# A helical minibinder for orotate phosphoribosyltransferase

The starting design is an 83-residue minibinder that lays two helices against orotate phosphoribosyltransferase from candidate division MSBL1. All structures and binding effects described here are computed, not measured.

Target sequence: MNEKTRRDISLQLYRIEAIKFGKFTLTSGKSSPFYVDLRIVPSYPKLFEKITNLGTQIAKKEIGNIDQIAGVPTGGLPYATAISQNLSLPLIYVRKEAKSHGRKKAIEGKLRKENALIVDDTTTTGGSVKSAGESVKEEGATVENALVMVDREEGARENLREIDIKLHTCFTIHEILEYLNEYSDLSEKKYSRAMDYLEKKS

Starting binder sequence: NDPYINYELIVDVAEQVQPQFLRQNGLENMSPRRQRRMRKALVKYLAKNWDGGSYEELRRMAQQFLAEHGDDDDDDDDAFRRR

Here is the predicted structure of the unmutated complex.
Amino acid sequence: MNEKTRRDISLQLYRIEAIKFGKFTLTSGKSSPFYVDLRIVPSYPKLFEKITNLGTQIAKKEIGNIDQIAGVPTGGLPYATAISQNLSLPLIYVRKEAKSHGRKKAIEGKLRKENALIVDDTTTTGGSVKSAGESVKEEGATVENALVMVDREEGARENLREIDIKLHTCFTIHEILEYLNEYSDLSEKKYSRAMDYLEKKS
Amino acid sequence: NDPYINYELIVDVAEQVQPQFLRQNGLENMSPRRQRRMRKALVKYLAKNWDGGSYEELRRMAQQFLAEHGDDDDDDDDAFRRR
Repeated sequence: MNEKTRRDISLQLYRIEAIKFGKFTLTSGKSSPFYVDLRIVPSYPKLFEKITNLGTQIAKKEIGNIDQIAGVPTGGLPYATAISQNLSLPLIYVRKEAKSHGRKKAIEGKLRKENALIVDDTTTTGGSVKSAGESVKEEGATVENALVMVDREEGARENLREIDIKLHTCFTIHEILEYLNEYSDLSEKKYSRAMDYLEKKS
Repeated sequence: NDPYINYELIVDVAEQVQPQFLRQNGLENMSPRRQRRMRKALVKYLAKNWDGGSYEELRRMAQQFLAEHGDDDDDDDDAFRRR
């Protein structure tokens, strides 16, 4: 995996404010020293191409056998689409909302009873990936792997392991912090606050 | 239409030029913290001011920046130096 490419992407994400550091109140009311929004990245075509190419390389190198891509709406769909095209694999996505009467189909597209890679833009606890994986499994497909662009390191890896899904990442937030601490104007105070938060969560 | 900054090339040049600057000026014993701060300032300068010209132009910009600012004591630790 190319270290120079990973540094470049991290600096770009920071520059465009797809990743910010400071003090943030999340929708849950919880405080966080960083904010991650990869929904804006597709508006930057060169950056979007680089990060999705990195995701494609990880899929080829670490995962191997993938028969189809399952995107997690809505933030994950651009990334799943790009990776599906790069790999020439079928694309489906899991609706945000299942039908109201029990075990109703939540899949858009033609799902095959084969291996599916779950793709999302970011993850915290793995909840959305887990929900998508369960929906895909209920429809008869196999799910052994998920790929996200950024893992915020709030338990996703362990939670997904409990349902036999291995999490693959382009970045963890820790890795991004290390690149920014070495090459960006991220202050030592903001870096330390974010690192303390991550150690507390681990 | 995408305002793309080529950090791969910029960081590569910074990592080549800065150690050479330190050696040429007898500054190899500069603390890792100060070296990191110098590198951050250099990368920021190059990202802001390089217009995508030649690699040699980028190297010259880096060399000139360090010659003019490379041992500046501006803002190492706000808590320690600020009143």

The binder's first helix lies along the target helix bearing Arg7, Asp8, Leu11, Gln12 and Arg15, with binder Tyr4 reaching across to target Lys46 and Lys50. The second helix presents arginines and lysines to the target's acidic stretch from Glu182 to Glu188. Each variant is compared with the parent, the best design so far.

## Y4P and D12E

Predicted binding is reduced by Y4P with D12E. In the parent, binder Tyr4 hydrogen bonds to target Asp8 and Lys50, and binder Asp12 pairs with target Lys4. Proline cannot make those hydrogen bonds, while glutamate keeps the charge at greater length. The variant has no reliable pose, so the cause remains open.

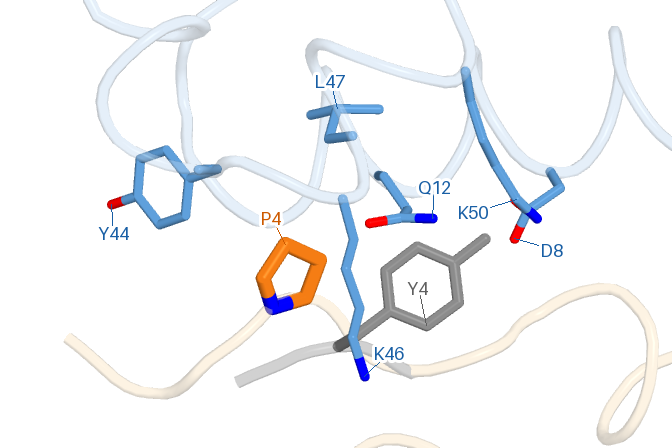
Y4P near target Asp8, Gln12, Lys46 and Lys50, with the old side chain gray, the new one orange and target residues blue. Dashes in these pictures mark polar contacts in a single prediction; the text goes by what most predictions agree on, which may be fewer bonds.

## D2G and Y7R

With D2G and Y7R, the design is predicted to bind far more weakly. Binder Asp2 had bonded to the backbone of target Lys46, and binder Tyr7 had rested on target Leu11 and Arg15. No dependable pose emerges, but glycine removes a side chain, and arginine would bring positive charge close to target Arg15.

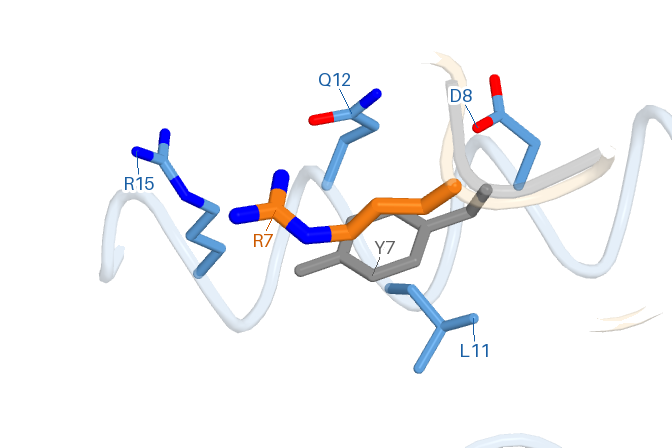
Y7R, laid onto the parent's pose, near target Asp8, Leu11, Gln12 and Arg15.

## D2N and R39K

The modelled interaction gets much weaker with D2N and R39K, and the placement becomes uncertain. The parent's Arg39 engages both side chain and backbone of target Glu182 and lies against target Tyr183. Lysine may not reproduce that broad guanidinium contact, though neutralizing binder Asp2 could also matter.

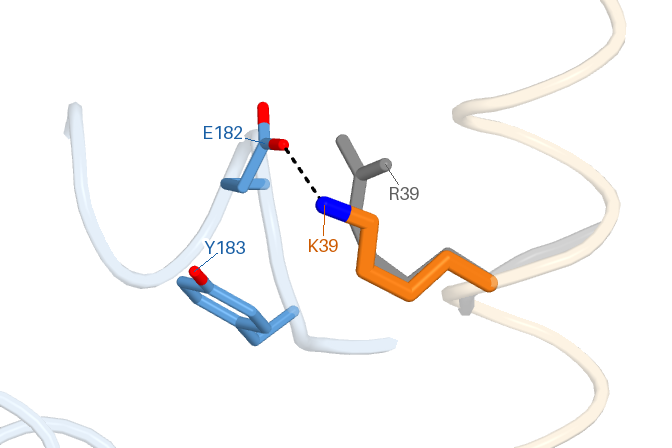
R39K beside target Glu182 and Tyr183.

## N6R and R39Q

Pairing N6R with R39Q is computed to be strongly unfavorable. Binder Asn6 only grazes target Asp8 in the parent, whereas glutamine at 39 gives up the charge that pairs with target Glu182. Again there is no trustworthy pose, but the two replacements together suggest that arginine suits this spot.

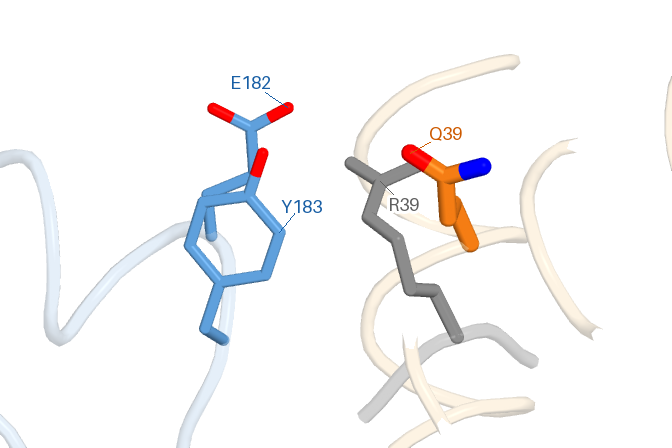
R39Q beside target Glu182 and Tyr183.

## E8Q and V11L

E8Q with V11L sharply reduces predicted binding, leaving the pose unresolved. Binder Glu8 sits near the like-charged target Asp8 but forms a salt bridge with target Lys50, and glutamine would remove both effects. Leucine may be too bulky where binder Val11 meets target Arg7 and Tyr183.

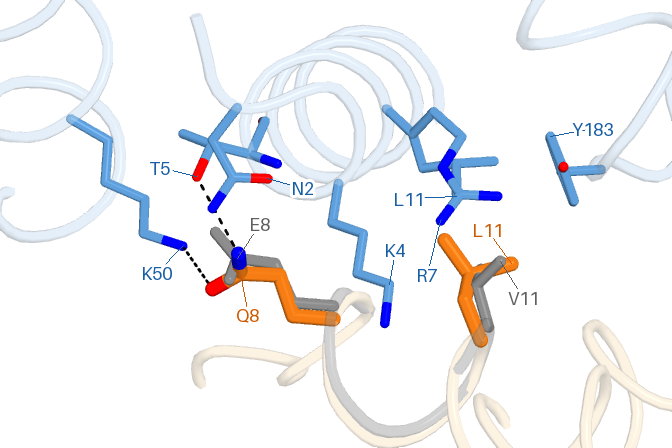
E8Q and V11L among target Lys4, Arg7, Leu11, Lys50 and Tyr183.

## E15H and K44H

Predicted binding is greatly improved by E15H and K44H, and this variant becomes the parent. Binder residue 15 gives up its salt bridge to target Arg7 and its hydrogen bond to target Tyr183, but still packs against that tyrosine. At binder position 44, a salt bridge to target Asp185 becomes a hydrogen bond with close packing.

The pose shifts too. Binder Tyr4 trades its bonds to target Asp8 and Lys50 for one to the Leu47 backbone, and binder Asp12 now pairs with target Arg7. The compact histidine rings may let the helices seat better, though neither can be credited alone.

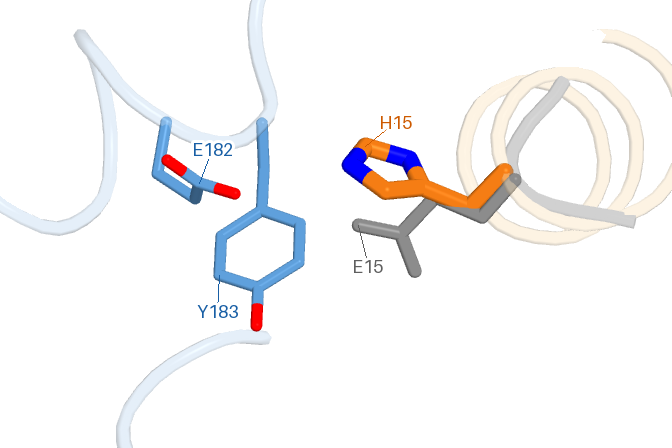
E15H near target Glu182 and Tyr183, with the old binder laid onto the new pose.

## E8F and D12E

The design carrying E8F and D12E is predicted to bind more weakly. Binder Phe8 touches target Lys4 and Asp8 but cannot keep glutamate's links to target Gln12 and Lys50. Binder Glu12 merely brushes target Arg7, where aspartate made a salt bridge. These lost polar pairings plausibly explain the decline.

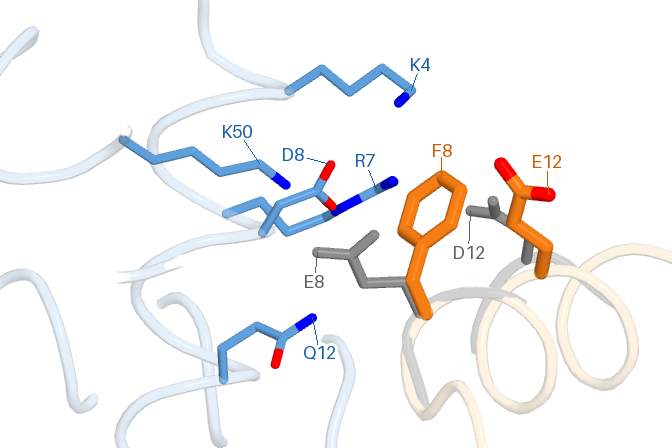
E8F and D12E near target Lys4, Arg7, Asp8, Gln12 and Lys50.

## K40H and H44N

K40H and H44N together make the modelled interaction much weaker, with no convincing pose. The parent's Lys40 bonds to the backbone of target Asn181 and Leu186, a job for which histidine probably lacks the reach and charge. Asparagine at 44 could still hydrogen bond to target Asp185, but offers no ring to pack against it.

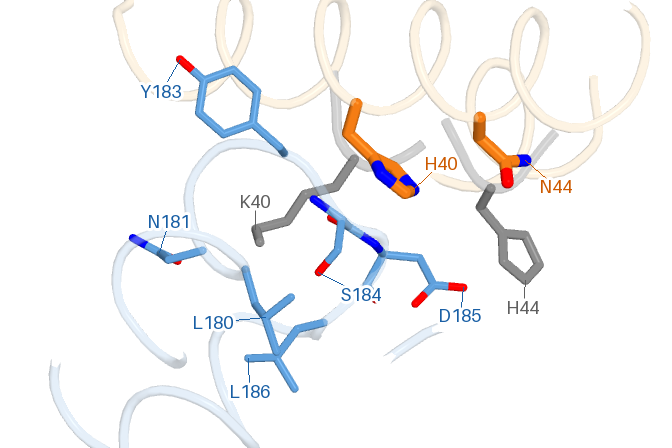
K40H and H44N beside the target segment from Leu180 to Leu186.

## R37I and D77E

With R37I and D77E, the modelled interaction gets stronger, and both are carried forward. Binder Ile37 packs against target Glu188, as the arginine did. In the binder's fourth helix, Asp77 had no lasting contact, but the longer glutamate reaches target Ser187 and bonds to the Glu188 backbone. That added reach may outweigh the nearby like charge, although the substitutions are not separated.

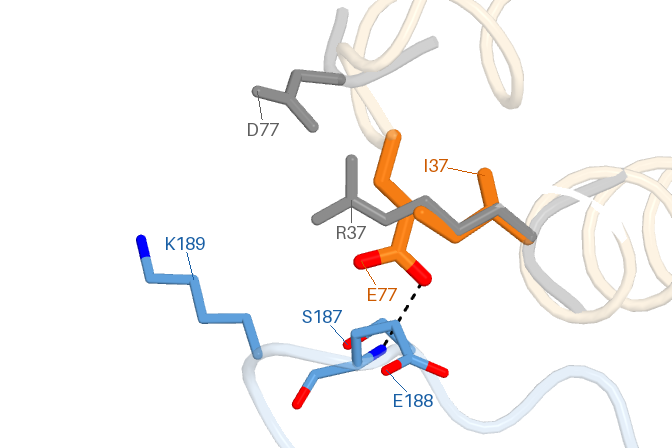
D77E and R37I near target Ser187, Glu188 and Lys189, with the old binder laid onto the new pose.

## Y4K and V43R

Predicted binding drops steeply with Y4K and V43R, and the binder has no well-defined placement. Lysine would put positive charge where binder Tyr4 lay against target Arg15, Tyr44 and Leu47. Arginine might complement target Asp185, but may not fit where binder Val43 packs against it.

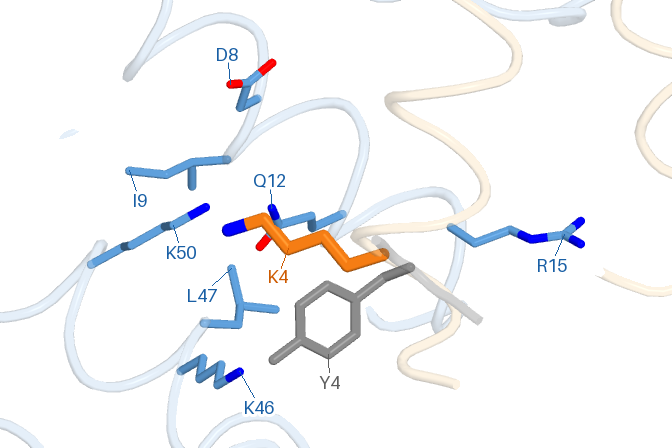
Y4K, laid onto the parent's pose, near target Gln12, Arg15, Lys46, Leu47 and Lys50.

## P3H and A47V

The combination of P3H and A47V is computed to be unfavorable. Binder Pro3 and Ala47 only skim target Arg15; valine does the same, and histidine finds no stable partner. Binder Tyr4 moves from target Tyr44 and Leu47 back toward Asp8 and Lys50. The effect may be indirect, since the substituted residues' contacts explain little.

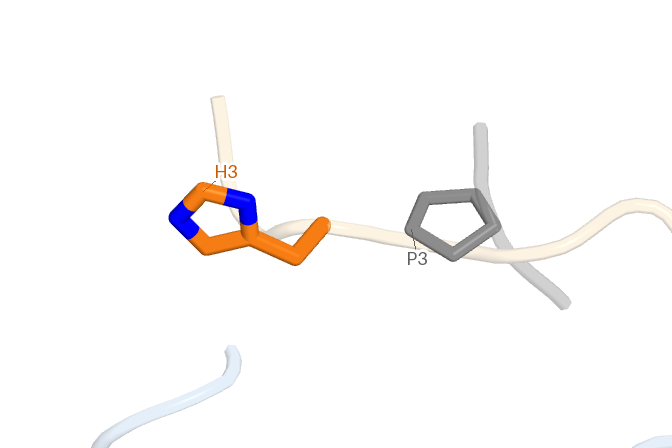
P3H, with the old binder laid onto the new pose and no target residue close enough to draw.

## Y4P and R81F

Y4P, this time with R81F, reduces predicted binding. Binder Pro4 makes no persistent contact in place of the tyrosine's, and binder Glu8 loses its bridge to target Lys50. Binder Phe81 still touches target Ser187 but cannot donate arginine's hydrogen bond to the Asp185 backbone. Both ends of the interface thus give something up.

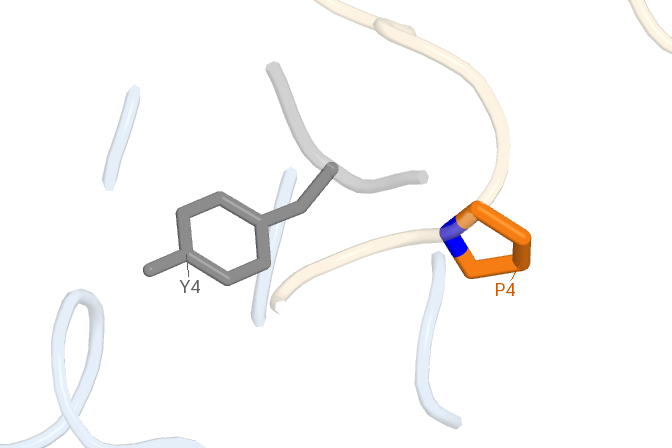
Y4P, with the old binder laid onto the new pose and no target residue close enough to draw.

## R36S and R81H

A variant with R36S and R81H is predicted to bind more weakly. Neither shorter side chain holds contact with the target, so binder residue 36 loses its salt bridge to target Glu188 and residue 81 its hold on target Asp185 and Ser187. Binder Arg33 picks up Glu188, apparently too little compensation, as binder Arg39 and Lys40 also lose salt bridges.

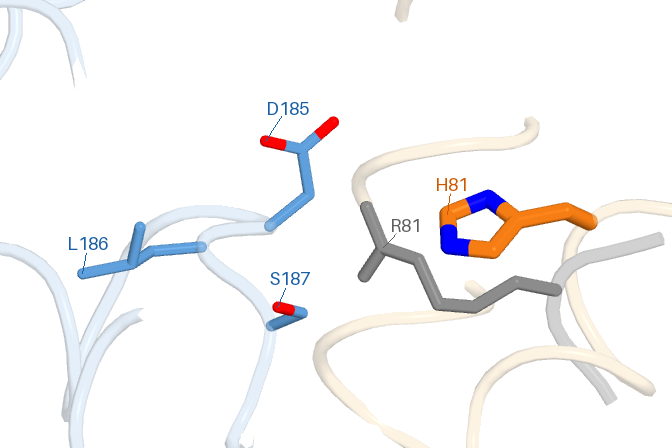
R81H beside target Asp185, Leu186 and Ser187.

## V11G and R81F

V11G with R81F is computed to be highly unfavorable. Binder Val11 had packed between target Leu11 and Tyr183, whereas glycine hardly reaches the tyrosine and is a poor helix former. Binder Phe81 again keeps only target Ser187. The drop exceeds that with Y4P and R81F, suggesting that the valine's packing matters.

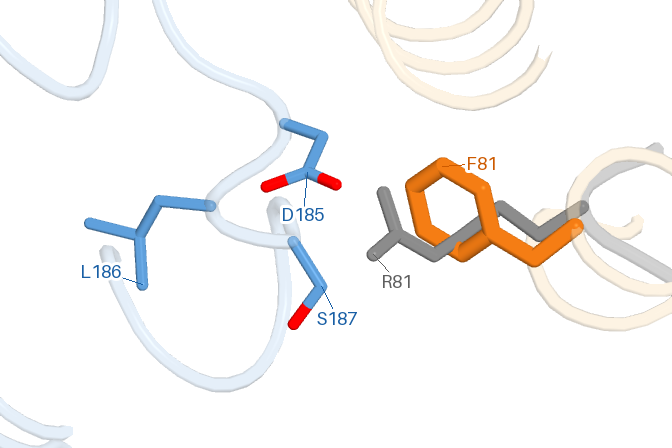
R81F beside target Asp185, Leu186 and Ser187.

## E8F and V43D

The modelled interaction weakens greatly with E8F and V43D. Binder Phe8 lies on target Asp8, Leu11 and Gln12, without the bridge to Lys50. Binder Asp43 replaces a neutral contact with a carboxylate next to target Asp185, which probably repels it.

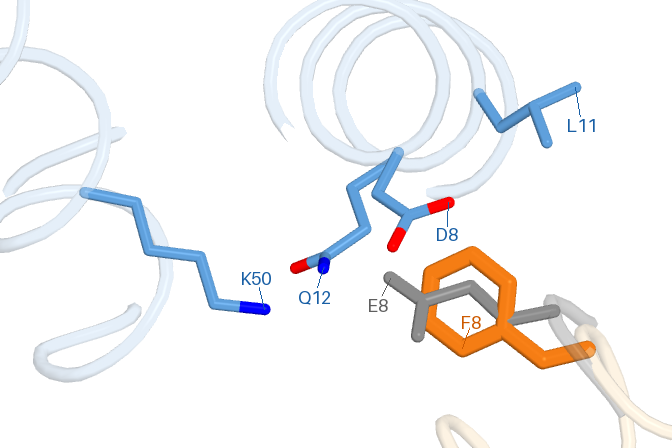
E8F among target Asp8, Leu11, Gln12 and Lys50.

## E8F and R81F

When E8F accompanies R81F, predicted binding is reduced. Binder Phe8 packs as it did alongside V43D, and binder Phe81 again lacks the bond to the target Asp185 backbone. Aromatic packing seems a poor exchange for these polar links. The milder loss here also suggests that V43D costs more than R81F.

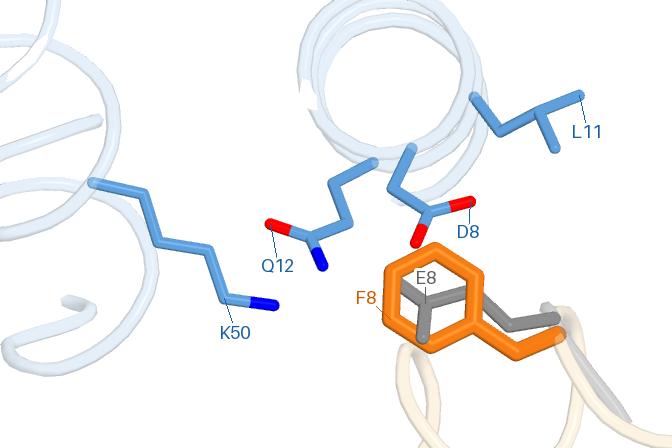
E8F beside target Asp8, Leu11, Gln12 and Lys50.

## Y4P and I5E

With Y4P and I5E, the design is predicted to bind more tightly and becomes the parent. Binder Pro4 lacks tyrosine's bond to the target Leu47 backbone, but nestles against target Gln12, Ile16 and Tyr44. Binder Ile5 scarcely met target Lys46; glutamate forms a salt bridge with it, and binder Asp2 gains another with target Arg15.

Proline is generally tolerated at the start of a helix. Since Y4P fared worse with other partners, the gain probably depends on Glu5 or on the combination.

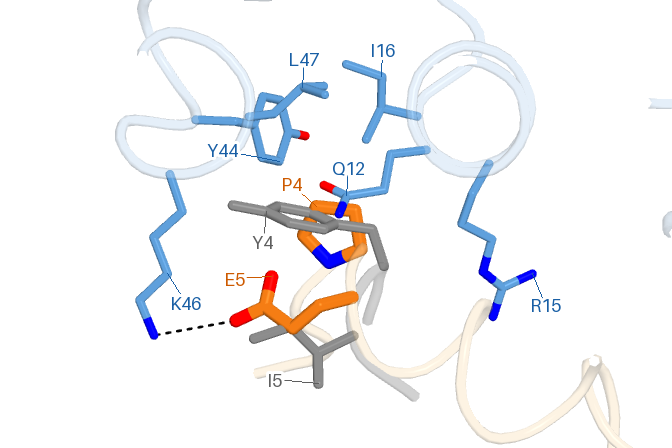
Y4P and I5E among target Gln12, Arg15, Ile16, Tyr44 and Lys46.

## D2V and N6Q

D2V with N6Q makes the modelled interaction weaker. Binder Val2 only glances off target Arg15, losing aspartate's salt bridge, and residue 6 has no consistent contact before or after. Binder Glu8 switches from target Gln12 and Lys50 to Lys4 and Arg7. The missing charge at position 2 is the likelier cause.

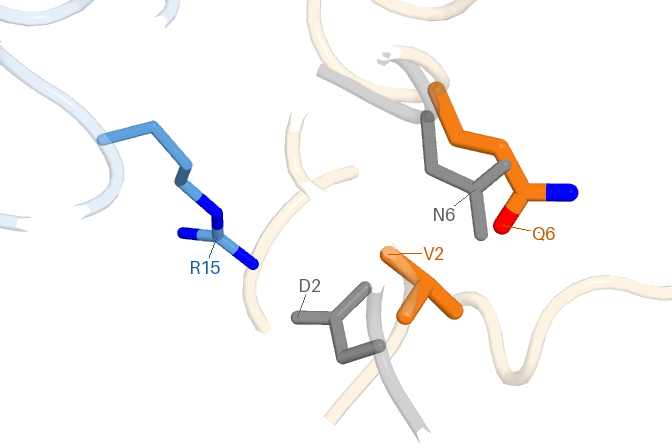
D2V and N6Q, with target Arg15 shown.

## What this target wants from a binder

The best design carries Y4P, I5E, E15H, R37I, K44H and D77E. It has a confidently modelled interface and is predicted to bind far more tightly than the start.

Final binder sequence: NDPPENYELIVDVAHQVQPQFLRQNGLENMSPRRQRIMRKALVHYLAKNWDGGSYEELRRMAQQFLAEHGDDDDDDEDAFRRR

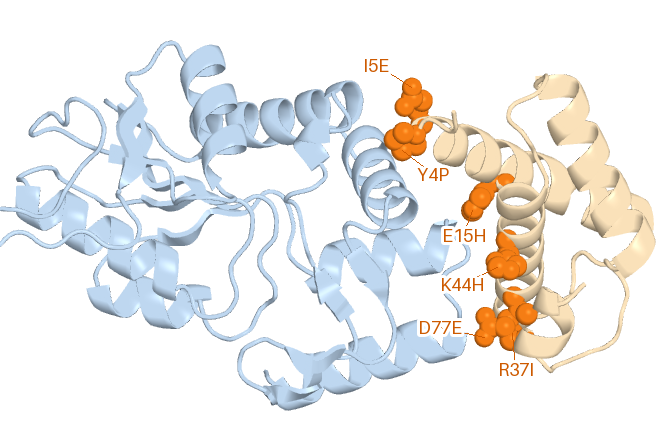
The final complex, with the target pale blue, the binder pale orange and side chains that differ from the start as orange spheres.

Substitutions came in pairs, so individual preferences are inferences. Around the first helix, the predictions favor acids facing the target's basic residues: binder Asp2, Glu5, Glu8 and Asp12 meet target Arg15, Lys46, Lys50 and Arg7, respectively. They favor packing from binder Tyr7 and Val11 on target Leu11, and from Val11 and His15 on target Tyr183. Binder Pro4 is favored only alongside Glu5.

Against the target's acidic stretch, the predictions favor long basic side chains at binder positions 36, 39, 40 and 81, with compact Val43 and His44 beside target Asp185. Binder Ile37 and Glu77 contact target Glu188 on the flank.

They disfavor shortening those basic residues, putting charge at binder position 43 or positive charge at 4 or 7, changing the size of Val11, and trading the polar links at 2, 8 and 81 for hydrophobic side chains.